# Nanobody mutations against a predicted Zymobacter pyrophosphatase

The target, a predicted pyrophosphatase from Zymobacter (possibly one domain of it): MGHTMKTNALCKGLALTALLSMAPLAQAAENWFLPQGSLACLTPESFEVQRKLVTQNKHEIAEDCGTTKERFIVNILQYSFFSGSHVKVLENGVELWVFSSTLDK

The starting nanobody, numbered sequentially along the chain: QVQLQESGGGLVQAGGSLRLSCAASGSTSSIKRVGWYRQAPGKEREFVAAIYGADYIKYADSVKGRFTISRDNAKNTVYLQMNSLKPEDTAVYYCAVITVQNIGPLYWGQGTQVTVSS

The two are predicted to dock like this:
């Protein structure tokens, strides 16, 4: 009787295991990350300007571009190795254009 | 500090229209880069529309042709005109200010409920 102790482990284990099994692993899409301090642009036009500045070794930040204040989890909406990636920040839905080499797995 | 106040939400029949307002106080430049987002119960917050700078306007595919974003600099206010509303447009609508120094939403409004009945 008291043996089971109702070891919360058995009841907790079943409930917790089910929750853990369902939440993180069953629906995991491949997560990408945009590190803190990454150069990002709010429009594709501003990204093209920014890309040209970078290729000319200029340090100016184009209008509607900036550096990220924190690390973000992103979905890649459109990947482009040379012209940059279009991403969506999961937390708030903001869409950004970033250098594809900035994205981290 | 920037404060954002959404207004104009409510209950409307499918096919109807609403106009949302996002009024900013605390800085006159705060409405230069503004986005509208929405969140339905049990769903992730999603992008609706944005106005950046003078001329860049973007819409989510689900609202193109039905919603129009605009800005009135004199009133420091951004509007979202929502036409041909559908039940799937039911959500809390938020406006947010995005700064160029730190890409991403810096300030959110409190939200306004839009409910579209069939």

All structures and binding effects described here are computed predictions, and none was measured.

## Trial 1: Val100→Arg + Pro105→Thr

In the nanobody's CDR3 loop, Val100 grazes the target's Cys65 and Gly66, while Pro105 rests on its Asn92 and Val94. How is predicted binding affected by these mutations?

It improves greatly, and this variant becomes the working design. The pose shifts: Arg100 and Asn102 form backbone hydrogen bonds with the target's Thr67, and Thr105 bonds to its Glu70. Ala54's backbone reaches the target's Asp64 and Ile98 meets its Val94, while Arg33 loses a salt bridge to Asp64. The new backbone pairing may explain the gain, but neither mutation can be credited alone.

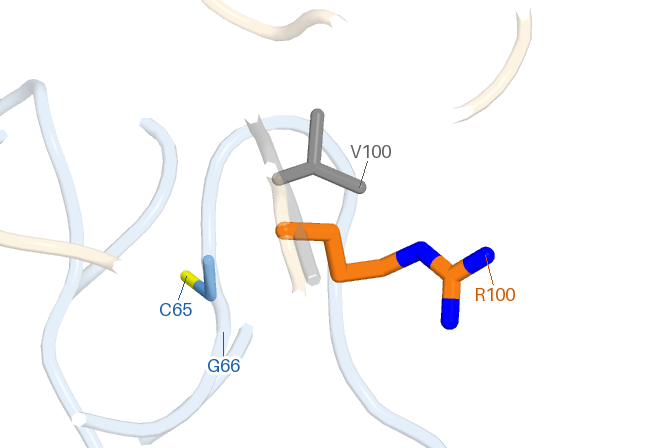
Val100→Arg beside Cys65 and Gly66, with the old side chain gray, the new one orange and target residues blue. Here and below, any dashes link polar atoms that lie close in one sampled model; the text counts only contacts that most of the models share.

## Trial 2: Ala54→Ser + Gly104→Ala

Ala54 in CDR2 and Gly104 in CDR3 make backbone hydrogen bonds to the target's Asp64 and Asn92, respectively. Is this pair good or bad for predicted binding?

Good, and both mutations are carried forward. The backbone bonds survive, Ser54's hydroxyl also bonds to Asp64, and Ala104's methyl meets the target's Phe72. Either small addition could outweigh the loss of Thr105's bond to Glu70.

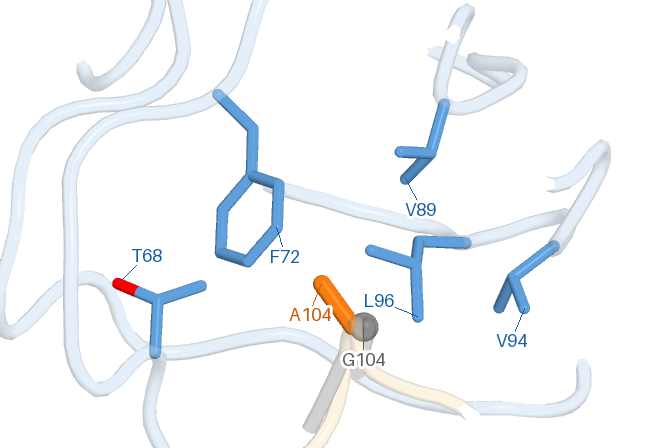
Gly104→Ala with the target's Thr68, Phe72, Val89, Val94 and Leu96.

## Trial 3: Arg33→Lys + Tyr59→Arg

Arg33 in CDR1 only brushes the target's Leu42, and Tyr59 in CDR2 has no lasting contact. What happens to predicted affinity?

It falls, so the working design stands. Lys33 still brushes Leu42 and Arg59 finds no partner, while the nanobody's Leu106 slips off the target's Asn92. The contacts at the mutated positions do not explain the drop.

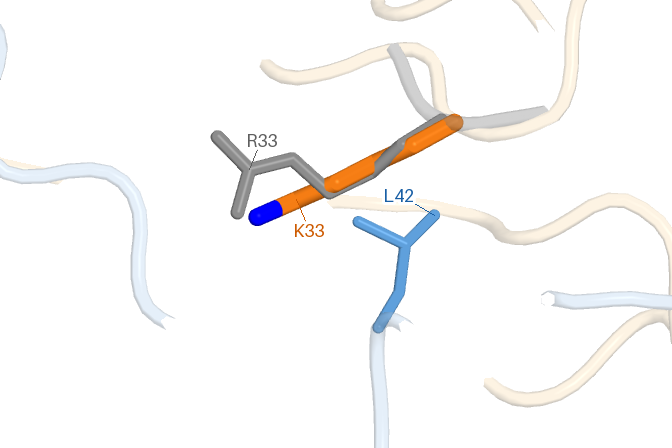
Arg33→Lys beside the target's Leu42.

## Trial 4: Gly53→Ile + Asn102→Pro

Gly53 in CDR2 bonds through its backbone to the target's Asp64, and Asn102 in CDR3 lies against its Lys69. How do these mutations change affinity?

They probably lower it sharply, and both are dropped. No reliable binding arrangement emerges. Proline lacks a backbone NH and might disrupt the pairing with the target's Thr67, while branched isoleucine might strain CDR2.

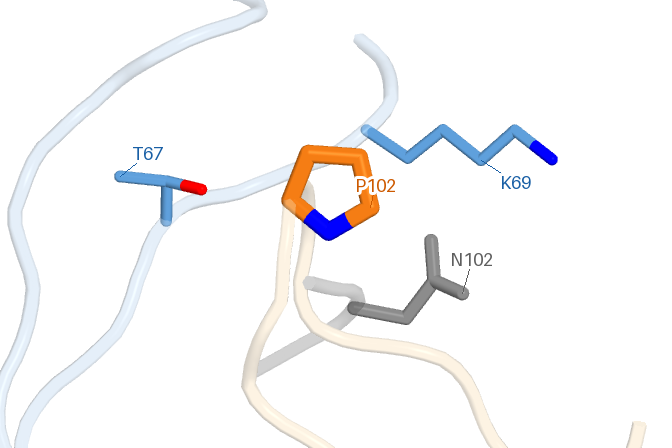
Asn102→Pro, overlaid on the earlier design's pose, with the target's Thr67 and Lys69.

## Trial 5: Ala104→Asp + Leu106→Gln

In CDR3, Ala104 touches the target's Phe72 and bonds to its Asn92, while Leu106 rests on Asn92 and Val94. How does modelled binding respond?

Very negatively, and the pair is discarded. The nanobody has no dependable placement. Both mutations bring polar groups to a largely hydrophobic patch, where shedding water is probably costly.

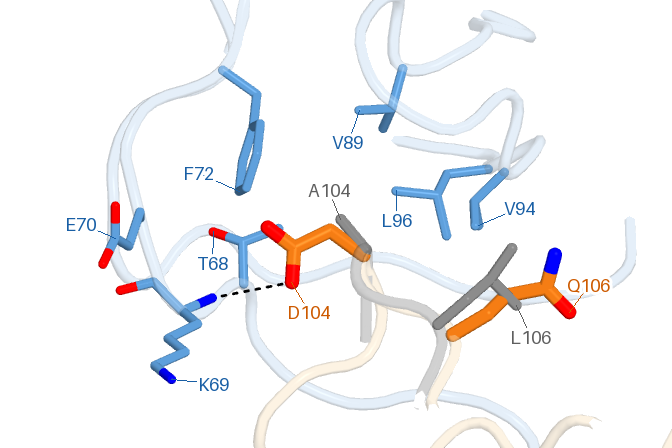
Ala104→Asp + Leu106→Gln with the target's Thr68, Lys69, Glu70, Phe72, Val89, Val94 and Leu96.

## Trial 6: Arg33→Thr

Arg33 makes only glancing contact with the target's Leu42. Is threonine here good or bad for predicted binding?

Very bad, so arginine stays. Thr33 grazes Leu42 too, but neighboring Lys32 trades a hydrogen bond to the backbone of the target's Glu63 for a salt bridge, and Ile103 leaves the target's Cys65. Arg33 may support the surrounding loops indirectly, since its own contact cannot account for such a loss.

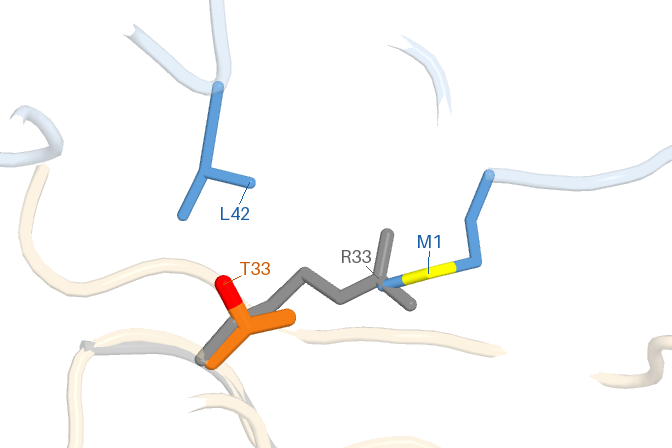
Arg33→Thr with the target's Met1 and Leu42.

## Trial 7: Gly53→Leu

Gly53 has no side chain and hydrogen-bonds to the target's Asp64 through its backbone. Which way does predicted affinity move with leucine?

It falls, and the mutation is not kept. Leu53 leans on the target's Glu63, but the Asp64 bond is gone. A greasy side chain probably offers this acidic loop too little in exchange.

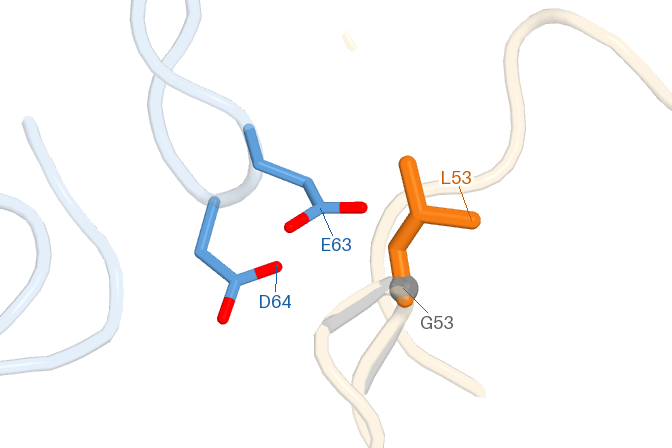
Gly53→Leu beside the target's Glu63 and Asp64.

## Trial 8: Asn102→His + Ala104→Tyr

Asn102 sits against the target's Lys69, and Ala104 contacts its Phe72 and Asn92. How do two aromatic replacements change affinity?

They probably reduce it greatly, leaving the working design unchanged. No convincing complex forms. Tyrosine may be too large for the space beside Phe72, though histidine could also contribute.

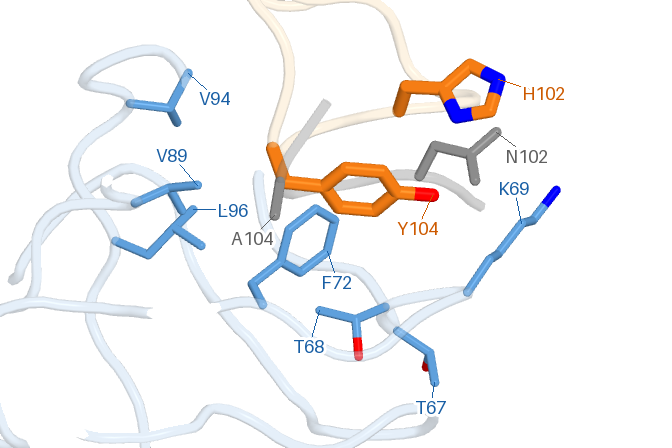
Asn102→His + Ala104→Tyr with the target's Thr67, Thr68, Lys69, Phe72, Val89, Val94 and Leu96.

## Trial 9: Asn102→Trp + Ala104→Ile

The same CDR3 residues change, Asn102 by the target's Lys69 and Ala104 by its Phe72. How is predicted binding affected this time?

It suffers heavily, and neither mutation is retained. The nanobody's position is again uncertain. Added bulk may keep CDR3 from seating, but this trial cannot separate the two effects.

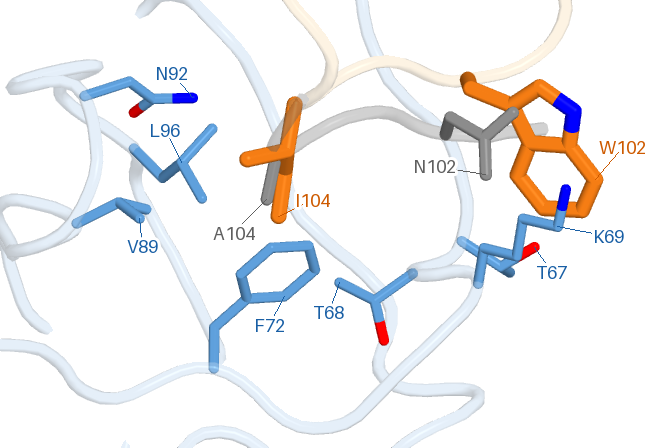
Asn102→Trp + Ala104→Ile with the target's Thr67, Thr68, Lys69, Phe72, Val89, Asn92 and Leu96.

## Trial 10: Gly53→Arg

Gly53's backbone bonds to Asp64 in the target's acidic loop. Is arginine here good or bad for predicted binding?

Good, and it joins the working design. Arg53 gives up that bond and lies against the target's Glu63, as does Ser54. Lys32 gains hydrogen bonds to the backbone of the target's Ala62 and Cys65. Leucine also reached Glu63 without benefit, so positive charge probably matters, although no salt bridge from Arg53 appears.

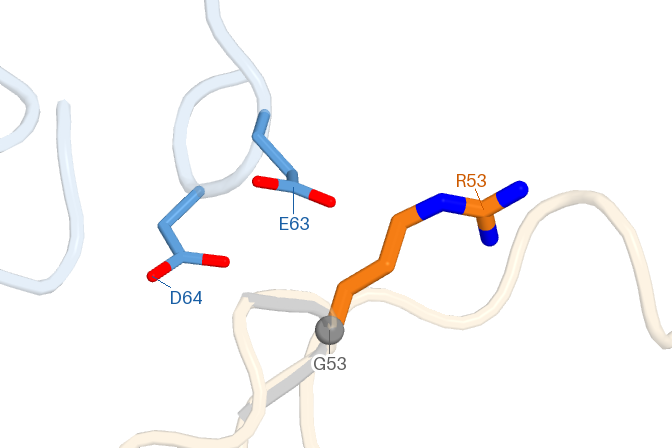
Gly53→Arg beside the target's Glu63 and Asp64.

## Trial 11: Tyr56→Asp + Arg100→Tyr

Tyr56 in CDR2 rests on the target's Thr43, and Arg100 in CDR3 pairs backbone to backbone with its Thr67. What change in predicted affinity results?

It drops, and both mutations are set aside. Tyr100 preserves the pairing, but Asp56 sits near the target's Glu45 and Asp64, where repulsion is a plausible cause. Asn102 gains a bond to the backbone of the target's Lys69, while Ile103 loses touch with its Thr68.

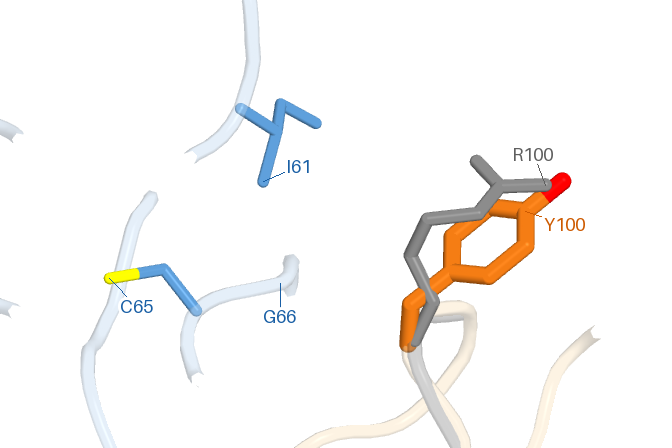
Arg100→Tyr with the target's Ile61, Cys65 and Gly66.

## Trial 12: Ala104→Ile

Ala104 touches the target's Phe72 and bonds through its backbone to Asn92. How does isoleucine alone change affinity?

It probably lowers it steeply, so alanine remains. Ile104 keeps the bond and reaches the target's Thr68, Phe72, Val89 and Leu96, and Lys58 gains a salt bridge to its Glu95. However, Lys32 loses contacts with the target's Ala62 and Glu63, and Tyr52 with its Asp64. The larger side chain may lever the nanobody away from the acidic loop.

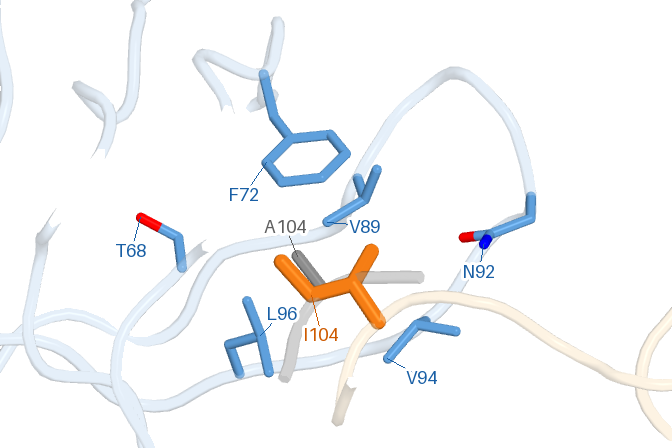
Ala104→Ile with the target's Thr68, Phe72, Val89, Asn92, Val94 and Leu96.

## Trial 13: Arg53→Asp

Arg53 lies along the target's Glu63. How is modelled binding affected by reversing its charge?

Negatively, and arginine is retained. Asp53 brings negative charge close to the target's Glu63 and Asp64, which probably repel it. Lys32 loses its bonds to the target's Ala62 and Cys65, and Ile103 parts from its Ala40.

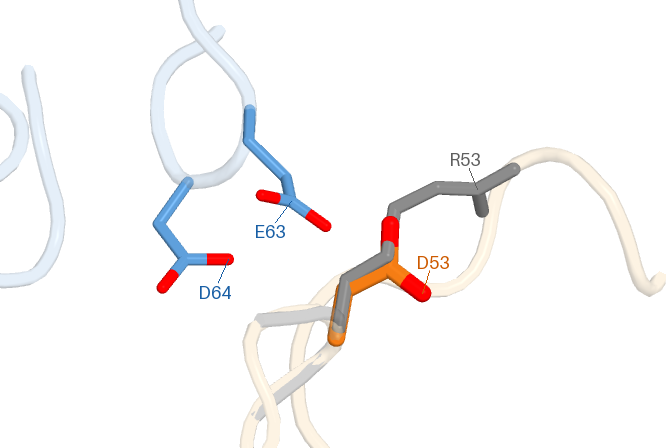
Arg53→Asp beside the target's Glu63 and Asp64.

## Trial 14: Arg53→Thr + Asn102→Lys

Arg53 contacts the target's Glu63, while Asn102 pairs with its Thr67 backbone and touches Lys69. Are these mutations good or bad for predicted binding?

Very bad, and both are dropped. No trustworthy pose is found. Removing positive charge from beside Glu63 could hurt, as could adding it beside Lys69.

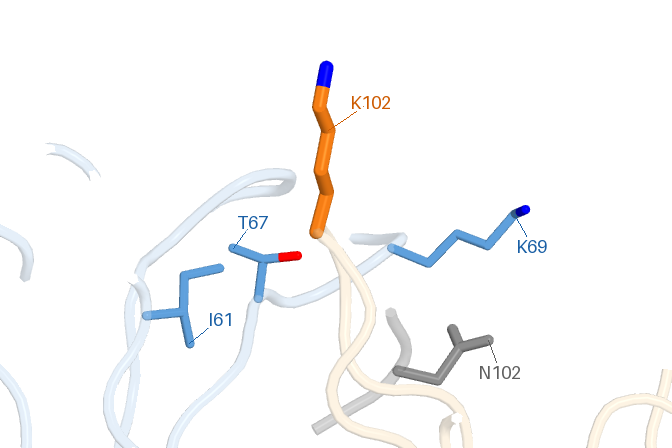
Asn102→Lys, overlaid on the earlier design's pose, with the target's Ile61, Thr67 and Lys69.

## Trial 15: Thr99→Leu + Ala104→Gly

In CDR3, Thr99 has no persistent contact, while Ala104 meets the target's Phe72 and Asn92. What happens to predicted affinity?

It holds about steady, and the working design stays. Leu99 finds no partner either. Gly104 keeps the Asn92 bond but loses Phe72, while Thr105 regains its bond to the target's Glu70. These changes may roughly cancel.

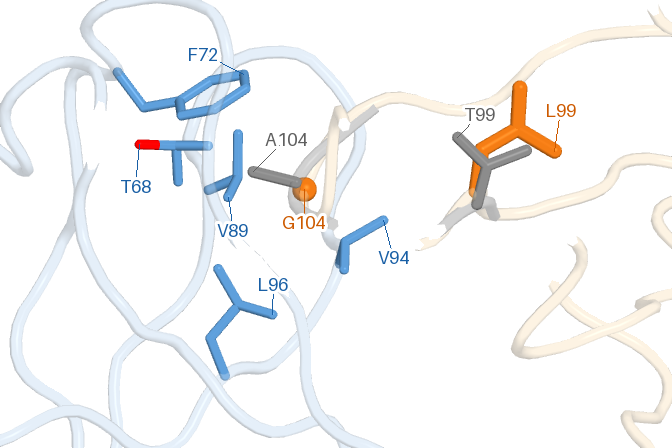
Thr99→Leu + Ala104→Gly with the target's Thr68, Phe72, Val89, Val94 and Leu96.

## Trial 16: Tyr52→Asn + Ile103→Ser

Tyr52 in CDR2 covers the target's Leu42, Thr43 and Asp64. Ile103 in CDR3 nestles among its Ala40, Leu42, Cys65 through Thr68, and Leu96, and pairs with Thr67's backbone. How do these mutations change affinity?

They probably weaken it severely, and neither is kept. The complex has no well-defined arrangement. Small polar residues likely cannot replace so much hydrophobic packing, though each one's share is unknown.

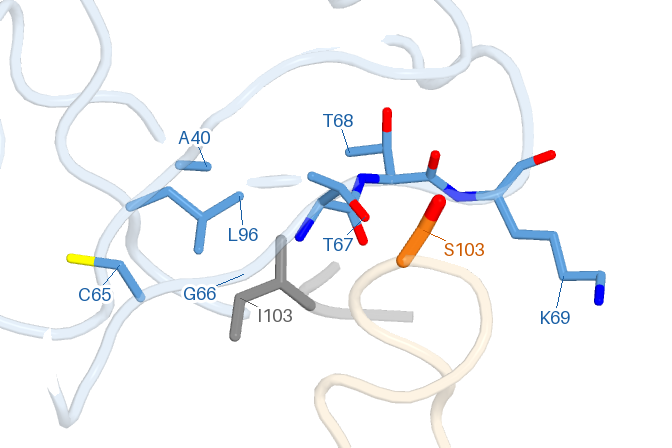
Ile103→Ser, overlaid on the earlier design's pose, with the target's Ala40, Cys65, Gly66, Thr67, Thr68, Lys69 and Leu96.

## Trial 17: Arg53→Gly + Ala104→Gly

Arg53 touches the target's Glu63, and Ala104 its Phe72 and Asn92. How is predicted binding affected by restoring both glycines?

Negatively, so the working design stands. Gly53 and Thr105 recover their bonds to the target's Asp64 and Glu70, but the Phe72 contact goes, and Lys32 loses contacts with the target's Ala62, Glu63 and Cys65. Given trials 10 and 15, losing arginine is the likelier cause.

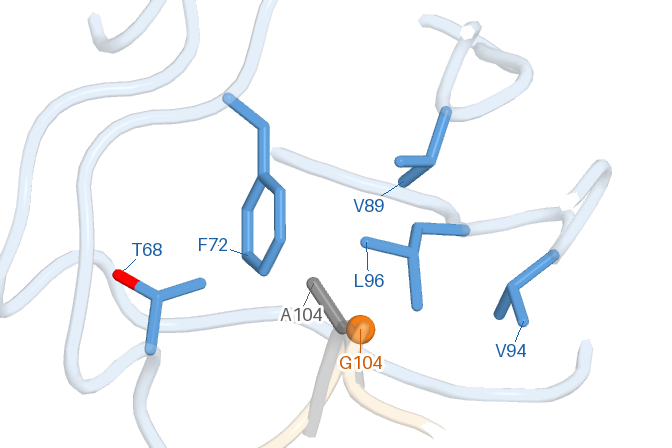
Ala104→Gly with the target's Thr68, Phe72, Val89, Val94 and Leu96.

## Trial 18: Tyr52→Arg + Tyr56→Leu

Both CDR2 tyrosines rest on the target's Thr43, and Tyr52 also reaches its Leu42 and Asp64. Is replacing them good or bad for predicted binding?

Very bad, and both tyrosines stay. The replacements touch only Thr43. Lys32 loses its bonds to the target's Ala62 and Cys65, and Ser54 leaves its Glu63. One or both rings probably help brace the nanobody against this loop.

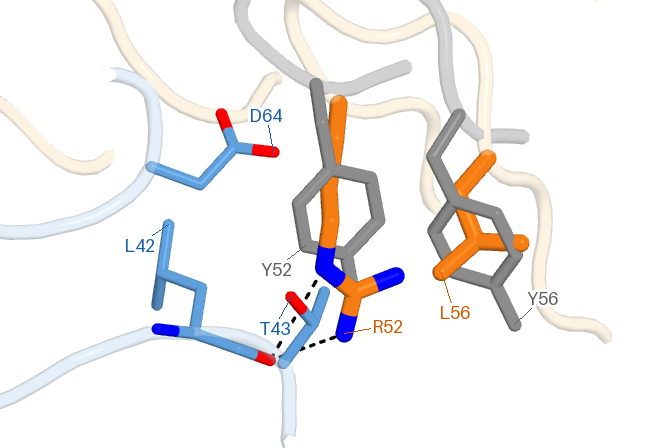
Tyr52→Arg + Tyr56→Leu with the target's Leu42, Thr43 and Asp64.

## The resulting design

The best design overall comes from trial 10 and carries Gly53→Arg + Ala54→Ser + Val100→Arg + Gly104→Ala + Pro105→Thr. It is predicted to bind far better than the starting nanobody, with a confidently modelled interface.

Its sequence: QVQLQESGGGLVQAGGSLRLSCAASGSTSSIKRVGWYRQAPGKEREFVAAIYRSDYIKYADSVKGRFTISRDNAKNTVYLQMNSLKPEDTAVYYCAVITRQNIATLYWGQGTQVTVSS

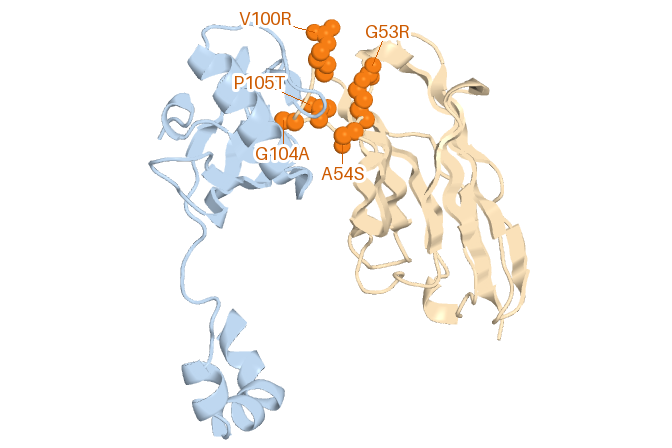
The whole final complex, with the target pale blue, the nanobody pale orange and side chains that differ from the start as orange spheres.

## What this target wants from a binder

The predictions favor a CDR3 whose backbone pairs with the target's Thr67 at positions 100, 102 and 103. Hydrophobic Ile103 fills the space by the target's Ala40, Leu42 and Leu96, with Ile98 and Leu106 against its Val94. Position 104, beside the target's Phe72, suits alanine or glycine. Every variant replacing Asn102 fares much worse, though always alongside another mutation.

Around the target's Glu63 and Asp64, the predictions favor positive charge and hydrogen-bond donors: Lys32, Arg53 and Ser54. They also favor keeping aromatic Tyr52 and Tyr56 over the target's Thr43, and Arg33 despite its slight contact.

They argue against acidic residues at 53 or 56, leucine at 53, bulk at 104 and polar substitutions in the hydrophobic contacts. Extra packing at one position is no predicted gain if it costs the hold on the acidic loop.